# Mutational analysis of a nanobody designed against SRP9

The nanobody covers one face of a helix and part of a neighbouring strand on the eukaryotic signal recognition particle 9 kDa protein (SRP9), a surface where phenylalanines lie among polar and charged side chains. All structures and binding changes described here are computational predictions, not experimental observations.

Target sequence: MYIEDWDEFYDKSEQLYRTDPKRTRFSFKFRHVEGKVVLKVTNDTVNLKFQTDKENDFKRIDQINSLFFRLTTEQ

Starting nanobody: EVQLVESGGGLVQTGDSLRLSCAASGSISSLYIMAWFRQAPGKQRELVARVSALGETYYADFAKVRFTISRDTAKQTVYLQMSSLRPEDTAVYYCAVFFLGQHYWGQGTQVTVSS

The predicted pose of the binder on its target:
Amino acid sequence: MYIEDWDEFYDKSEQLYRTDPKRTRFSFKFRHVEGKVVLKVTNDTVNLKFQTDKENDFKRIDQINSLFFRLTTEQ
Amino acid sequence: EVQLVESGGGLVQTGDSLRLSCAASGSISSLYIMAWFRQAPGKQRELVARVSALGETYYADFAKVRFTISRDTAKQTVYLQMSSLRPEDTAVYYCAVFFLGQHYWGQGTQVTVSS
């Protein structure tokens, strides 16, 4: 499921981890033809996706990585 | 594979300063969060500070005033500057890096603060 709003993607990603912490993980792929990065958070049943632009790709990756650091170390 | 090497620990007096260093080797990207944790005898390991790939920092309450985390991305190195050390800061200090749900840990460096 592609989510167009960053705040929604961030919030739903956190919610998915809190619901299913054992299976929830983050990944990303570069779409070289389009110059875009696709972020994915999934537990194999739910698939959350967000497409970044080049100006925000590193920022968005850093934000979601920091979220998962917090969720996996402070819980 | 990421390997972490800590240095800078030792025995110091109350009020002293120490600077811990941790160099990462292997295939580490600039996307890693770098962090310091500590574990005192009989206690659980606790976060001291972390710094994100973009330089955003977070400190535990006990560290906010006296400790400073920084990183040198070119050297793949994270530092912890500790000031006004107290006996309760005595612990093994661990360097950690985090990316995509994976934590990598160093062997730890002992910091002992005497009265």

Numbering is sequential along each chain and follows no antibody scheme. Initially, CDR2 sits at target Phe58, Lys59 and Asp62, while residues from all three loops and the framework surround target Phe69. CDR3 runs past target Asn65 to the strand residues Phe26 and Phe28. Each step modifies the working design, the best variant so far.

## 1. p.Phe98His

Binder Phe98, in CDR3, rests against target Asn65, Phe68 and Phe69 and makes a backbone hydrogen bond to Asn65. With histidine here, predicted binding is stronger, and the variant becomes the working design. His98 keeps those contacts and adds a side-chain hydrogen bond to Asn65, while binder His103 gains one to target Thr72. A compact, polar ring probably suits this boundary between amide and aromatic side chains.

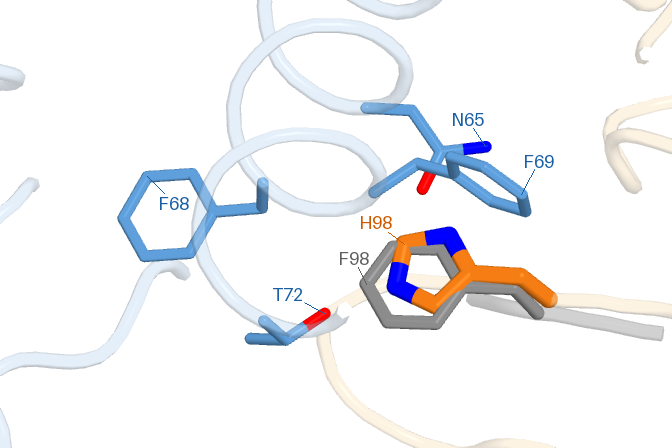
The p.Phe98His site, with the old side chain in gray, the new one in orange, and target Asn65, Phe68, Phe69 and Thr72 in blue. These views use one predicted model apiece and draw its polar contacts as dashes; the discussion ignores those that don't recur across predictions.

## 2. p.Gly101Leu

Leucine replaces CDR3 Gly101, which has no stable contact with the target. The variant ranks lower and is set aside. Leu101 reaches target Arg25 and Phe68, but binder His98 stops packing against Asn65 and Phe68, suggesting that the added bulk unsettles the loop in this background.

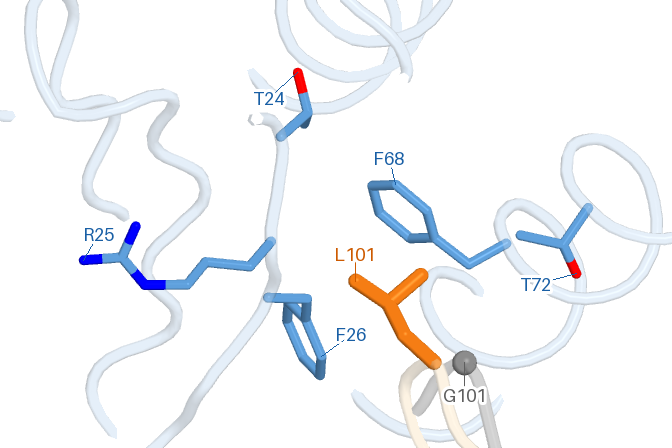
The p.Gly101Leu mutation with target Thr24, Arg25, Phe26, Phe68 and Thr72.

## 3. p.Leu54Phe

CDR2 Leu54, which lies against target Lys59 and Asp62, becomes phenylalanine. The modelled interaction gets weaker, so leucine stays. The ring exchanges Lys59 for target Phe58, and binder Ala53 loses its backbone hydrogen bond to Asp62. The aromatic contact may not repay that loss.

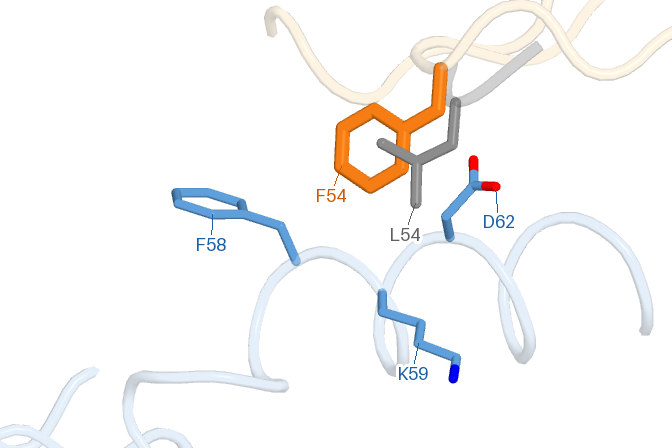
The p.Leu54Phe mutation beside target Phe58, Lys59 and Asp62.

## 4. p.Phe99Ile

This step puts isoleucine in place of CDR3 Phe99, which contacts target Phe28 on the strand. Predicted binding is far weaker, and the mutation is dropped. No reliable bound arrangement emerges, so contacts cannot explain the result, although a need for ring-to-ring packing is plausible.

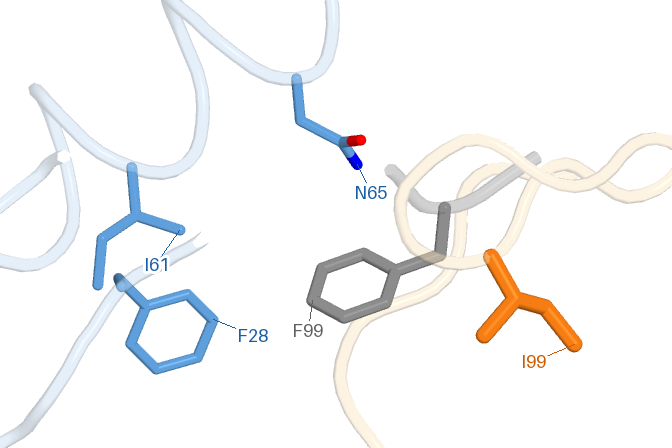
The p.Phe99Ile mutation with target Phe28, Ile61 and Asn65.

## 5. p.Gly101Leu/p.His103Asn

Two CDR3 residues change together: Gly101, which lacks a steady partner, and His103, which touches target Phe69 and hydrogen-bonds to Thr72. The pair outperforms the working design in silico by a wide margin and is carried forward.

Leu101 now nestles among target Tyr17, Thr24, Arg25, Phe26 and Phe68, and Asn103 preserves the histidine's contacts. Framework Gln44 and Trp105 reach target Gln75 and Thr73, respectively, although binder Leu31 and His98 each lose a hydrogen bond to Asn65. Since leucine alone ranks lower in step 2, the smaller residue at 103 may let the loop seat it properly. The asparagine mutation is not tested alone.

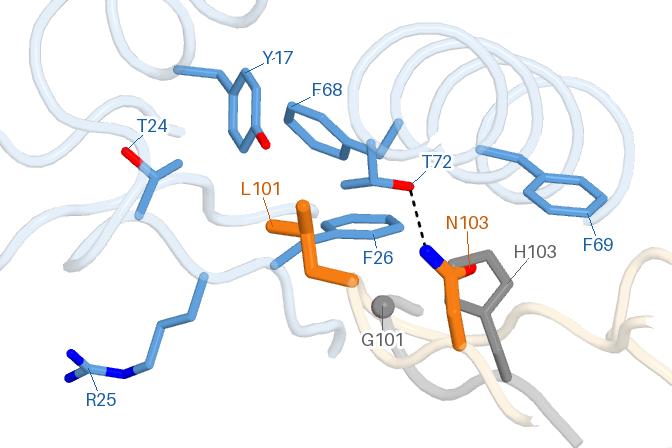
The p.Gly101Leu/p.His103Asn pair with target Tyr17, Thr24, Arg25, Phe26, Phe68, Phe69 and Thr72.

## 6. p.Leu54Tyr

Binder Leu54, still against target Lys59 and Asp62, becomes tyrosine. Predicted binding is essentially unchanged, and the working design keeps leucine. Tyr54 retains both contacts and adds a backbone hydrogen bond to Asp62, while binder Arg50 leaves target Phe69. The gain and loss may cancel.

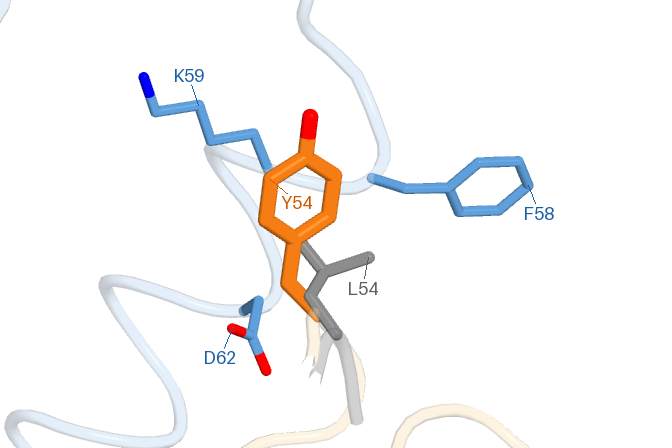
The p.Leu54Tyr mutation beside target Phe58, Lys59 and Asp62.

## 7. p.Ser52Thr

Threonine adds a methyl group to CDR2 Ser52, a hydrogen-bond partner of target Asp62. The variant underperforms in silico and is not kept. The bond survives and Thr52 also presses against Asp62, so the contacts show no clear cause. The methyl may crowd the carboxylate.

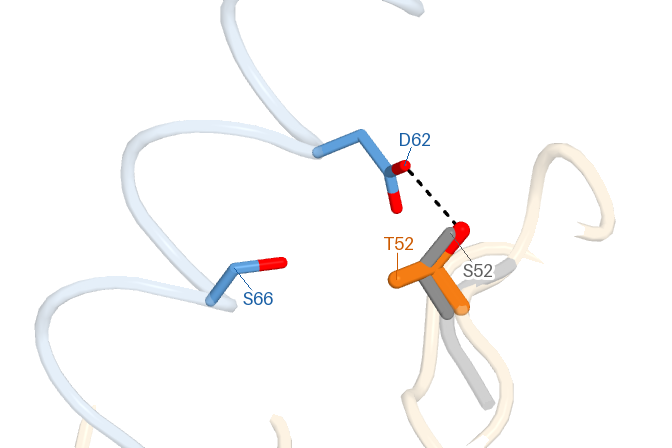
The p.Ser52Thr mutation with target Asp62 and Ser66.

## 8. p.His98Phe

Binder His98 now hydrogen-bonds to the backbone of target Asn65 and contacts Asn65, Phe68 and Phe69. Restoring phenylalanine makes the modelled interaction much weaker, so histidine remains. Phe98 has a backbone hydrogen bond to Asn65, but its packing shifts to Phe69 and Thr73. The framework loses its contacts with target Gln75, and binder Leu101 leaves Thr24. As in step 1, the smaller polar ring appears to fit better.

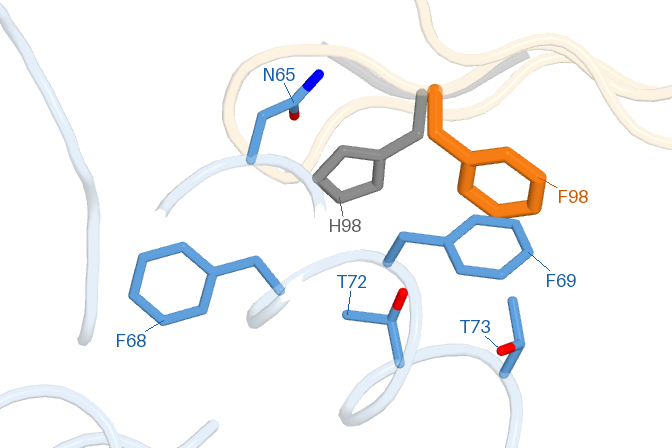
The p.His98Phe mutation with target Asn65, Phe68, Phe69, Thr72 and Thr73.

## 9. p.Asn103Thr

CDR3 Asn103, which touches target Phe69 and hydrogen-bonds to Thr72, becomes threonine. This variant ranks far lower and is discarded. Thr103 only grazes target Thr72 and Thr73, and binder His98 no longer packs against Asn65. The short, branched side chain probably cannot place its hydroxyl where the amide reaches.

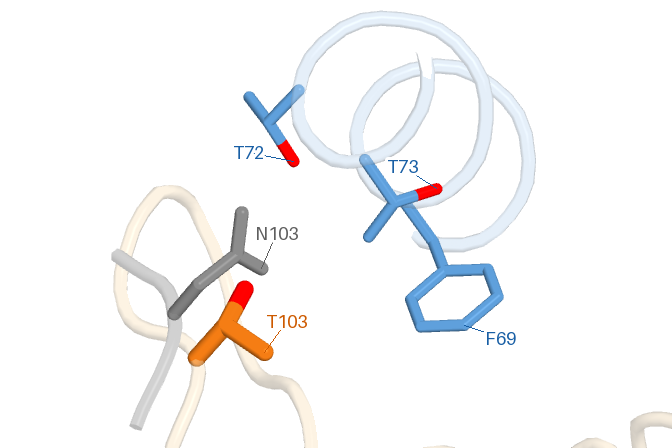
The p.Asn103Thr mutation near target Phe69, Thr72 and Thr73.

## 10. p.Asn103Asp

Aspartate replaces the same binder asparagine, offering target Phe69 and Thr72 a similar shape with a negative charge. Predicted binding is much weaker, and Asn103 stays. Asp103 makes no lasting contact, and the framework detaches from target Gln75. The missing hydrogen-bond donor or the cost of burying a charge could be responsible.

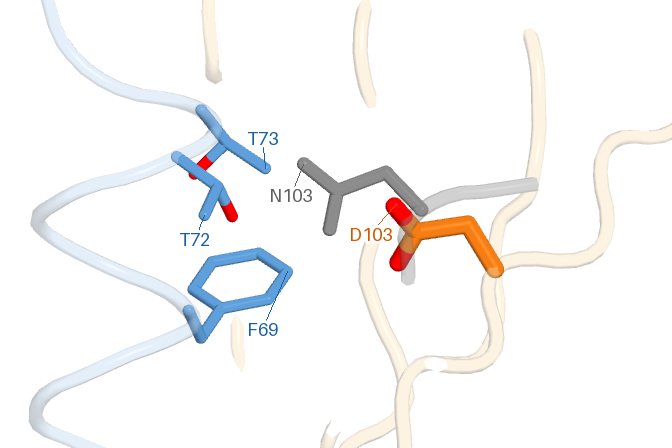
The p.Asn103Asp mutation with target Phe69, Thr72 and Thr73.

## 11. p.Ala53Tyr/p.Leu100Gln

This step alters CDR2 Ala53, which makes a backbone hydrogen bond to target Asp62, and CDR3 Leu100, which makes one to Asn65 and lies against Phe26 and Phe28. The pair strongly underperforms in silico, and neither mutation is retained. Tyr53 keeps its bond, but Gln100 disengages, while binder Phe99 and Leu101 lose target Phe28 and Tyr17, respectively. Lost hydrophobic packing along the strand is a likely cause, although the two mutations' effects cannot be separated.

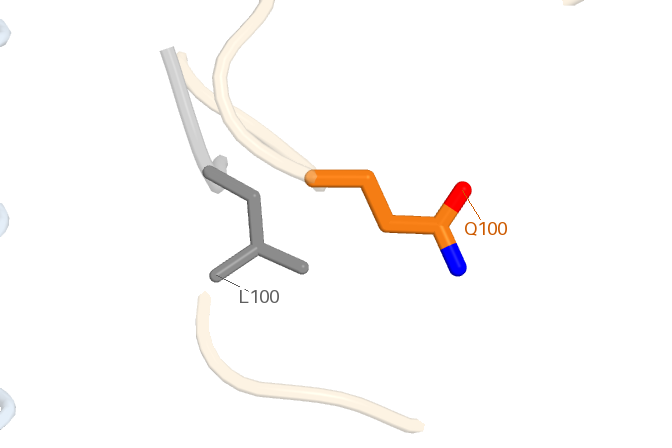
The p.Leu100Gln site, with the old binder overlaid on the new pose and no target residue near enough to draw.

## 12. p.Leu101Glu

Binder Leu101, surrounded by target Tyr17, Thr24, Arg25, Phe26 and Phe68, becomes glutamate. The modelled interaction gets far weaker, leaving the working design as it is. Glu101 touches only Arg25 and forms no salt bridge with it. Despite the arginine, this largely aromatic site seems to prefer a nonpolar occupant.

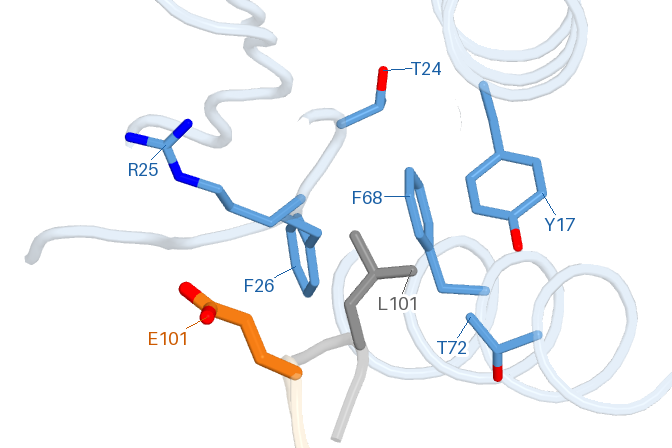
The p.Leu101Glu mutation with target Tyr17, Thr24, Arg25, Phe26, Phe68 and Thr72.

## 13. p.Leu54Phe/p.Asn103Tyr

Aromatic residues replace binder Leu54, at target Lys59 and Asp62, and binder Asn103, at target Phe69 and Thr72. The combination ranks much lower and is dropped. Phe54 adds target Phe58 and Tyr103 still hydrogen-bonds to Thr72, but binder Leu31 loses target Phe28 and the framework loses Gln75. The larger rings may shift the whole nanobody. Phe54 is already unfavorable in step 3, so the decline cannot be assigned to Tyr103 alone.

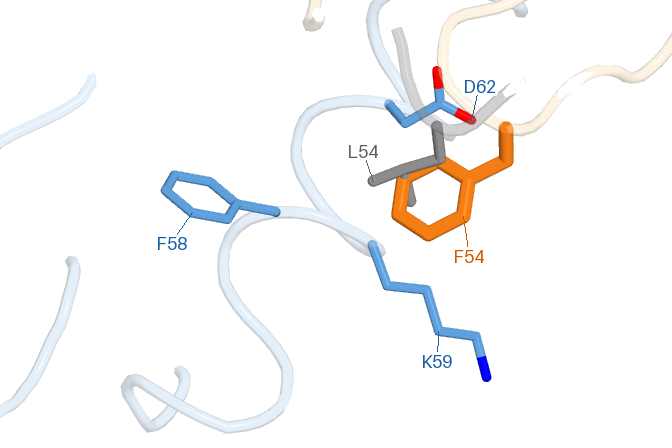
The p.Leu54Phe site of the pair, with target Phe58, Lys59 and Asp62.

## 14. p.Leu101Tyr

Tyrosine takes the place of binder Leu101 among target Tyr17, Thr24, Arg25, Phe26 and Phe68. Predicted binding is far weaker, so leucine is kept. Tyr101 contacts only Phe26, and binder Phe99 and Leu100 lose target Phe28 and Phe26, respectively. The ring is probably too large for the site and displaces the loop.

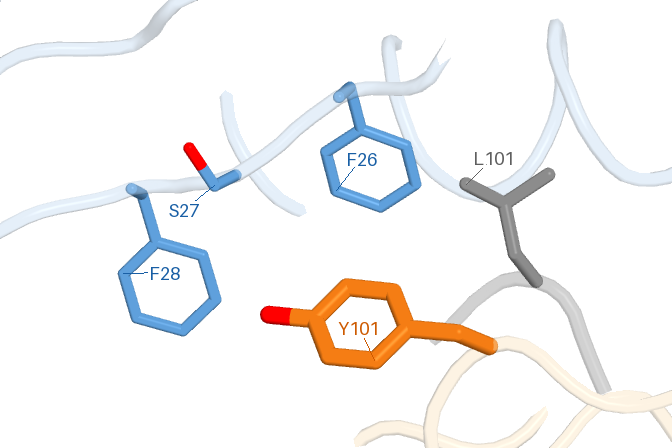
The p.Leu101Tyr mutation, with the old binder overlaid on the new pose beside target Phe26, Ser27 and Phe28.

## 15. p.Ile33Asn

CDR1 Ile33, which contacts target Asn65 and Phe69, becomes asparagine. The modelled interaction gets stronger, and the mutation joins the working design. Asn33 stays against Phe69 and hydrogen-bonds to target Asp62 and Ser66. Binder Leu54 gains a backbone hydrogen bond to Asp62, and binder Ala96 meets Phe69 as framework Phe37 leaves it. The amide likely satisfies polar groups on the helix that isoleucine cannot.

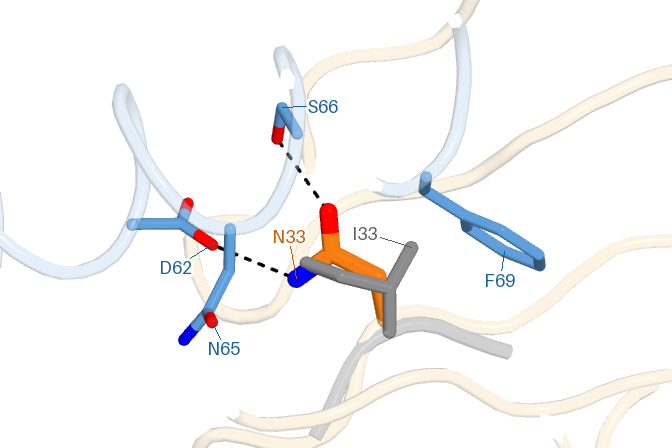
The p.Ile33Asn mutation with target Asp62, Asn65, Ser66 and Phe69.

## 16. p.Ala96Leu/p.His98Thr

In CDR3, leucine replaces Ala96, which touches target Phe69, and threonine replaces His98, which touches Asn65, Phe68 and Phe69. The variant underperforms in silico by a large margin and is not adopted. Both new residues contact only Phe69, and binder Asn33 loses its hydrogen bonds and packing. Crowding at 96, removal of the ring at 98, or both may be responsible.

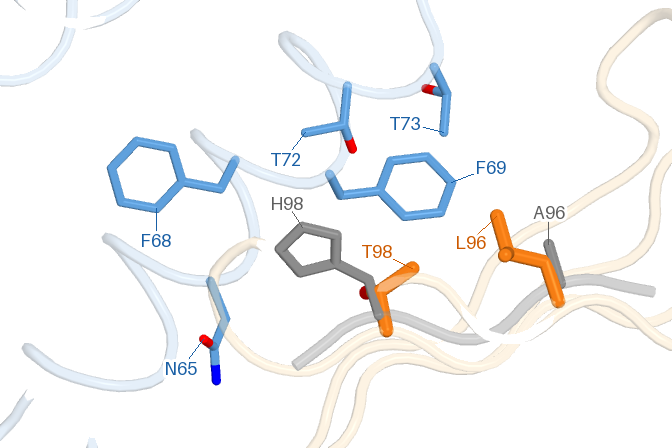
The p.Ala96Leu/p.His98Thr pair with target Asn65, Phe68, Phe69, Thr72 and Thr73.

## The final design and the target's preferences

The best design comes from step 15 and carries p.Ile33Asn/p.Phe98His/p.Gly101Leu/p.His103Asn. It ranks far higher than the starting nanobody, and its interface is predicted with confidence.

Final nanobody: EVQLVESGGGLVQTGDSLRLSCAASGSISSLYNMAWFRQAPGKQRELVARVSALGETYYADFAKVRFTISRDTAKQTVYLQMSSLRPEDTAVYYCAVHFLLQNYWGQGTQVTVSS

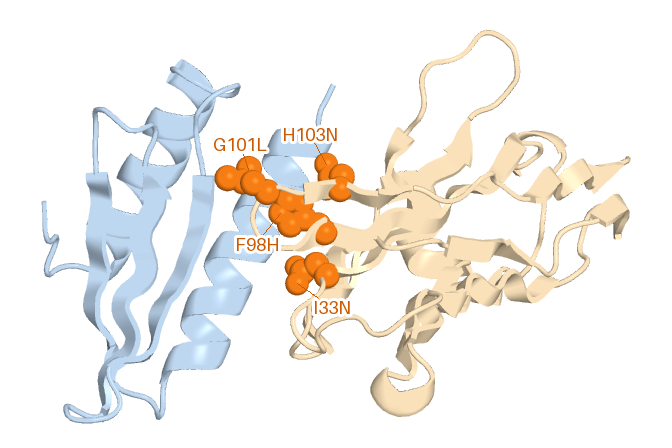
The final complex, with the target in pale blue, the binder in pale orange, and side chains that differ from the start as orange spheres.

Along the target strand, the predictions favor a hydrophobic CDR3 tip: an aromatic residue at binder position 99 against target Phe28, leucine at 100 over Phe26 and Phe28, and leucine at 101 between Tyr17, Phe26 and Phe68. Leu101 is favored alongside Asn103, but not alongside the original His103.

Along the helix, they favor compact polar side chains. Binder His98 lies among target Asn65, Phe68 and Phe69, and binder Asn103 hydrogen-bonds to target Thr72. Binder Asn33 bridges target Asp62 and Ser66, while Ser52 and the CDR2 backbone also engage Asp62.

The predictions disfavor isoleucine at binder position 99, glutamate or tyrosine at 101, threonine or aspartate at 103, phenylalanine at 98 and threonine at 52. Aromatic rings at 54 bring no predicted gain. In these models, added bulk is best avoided wherever it displaces contacts that neighbouring residues already make.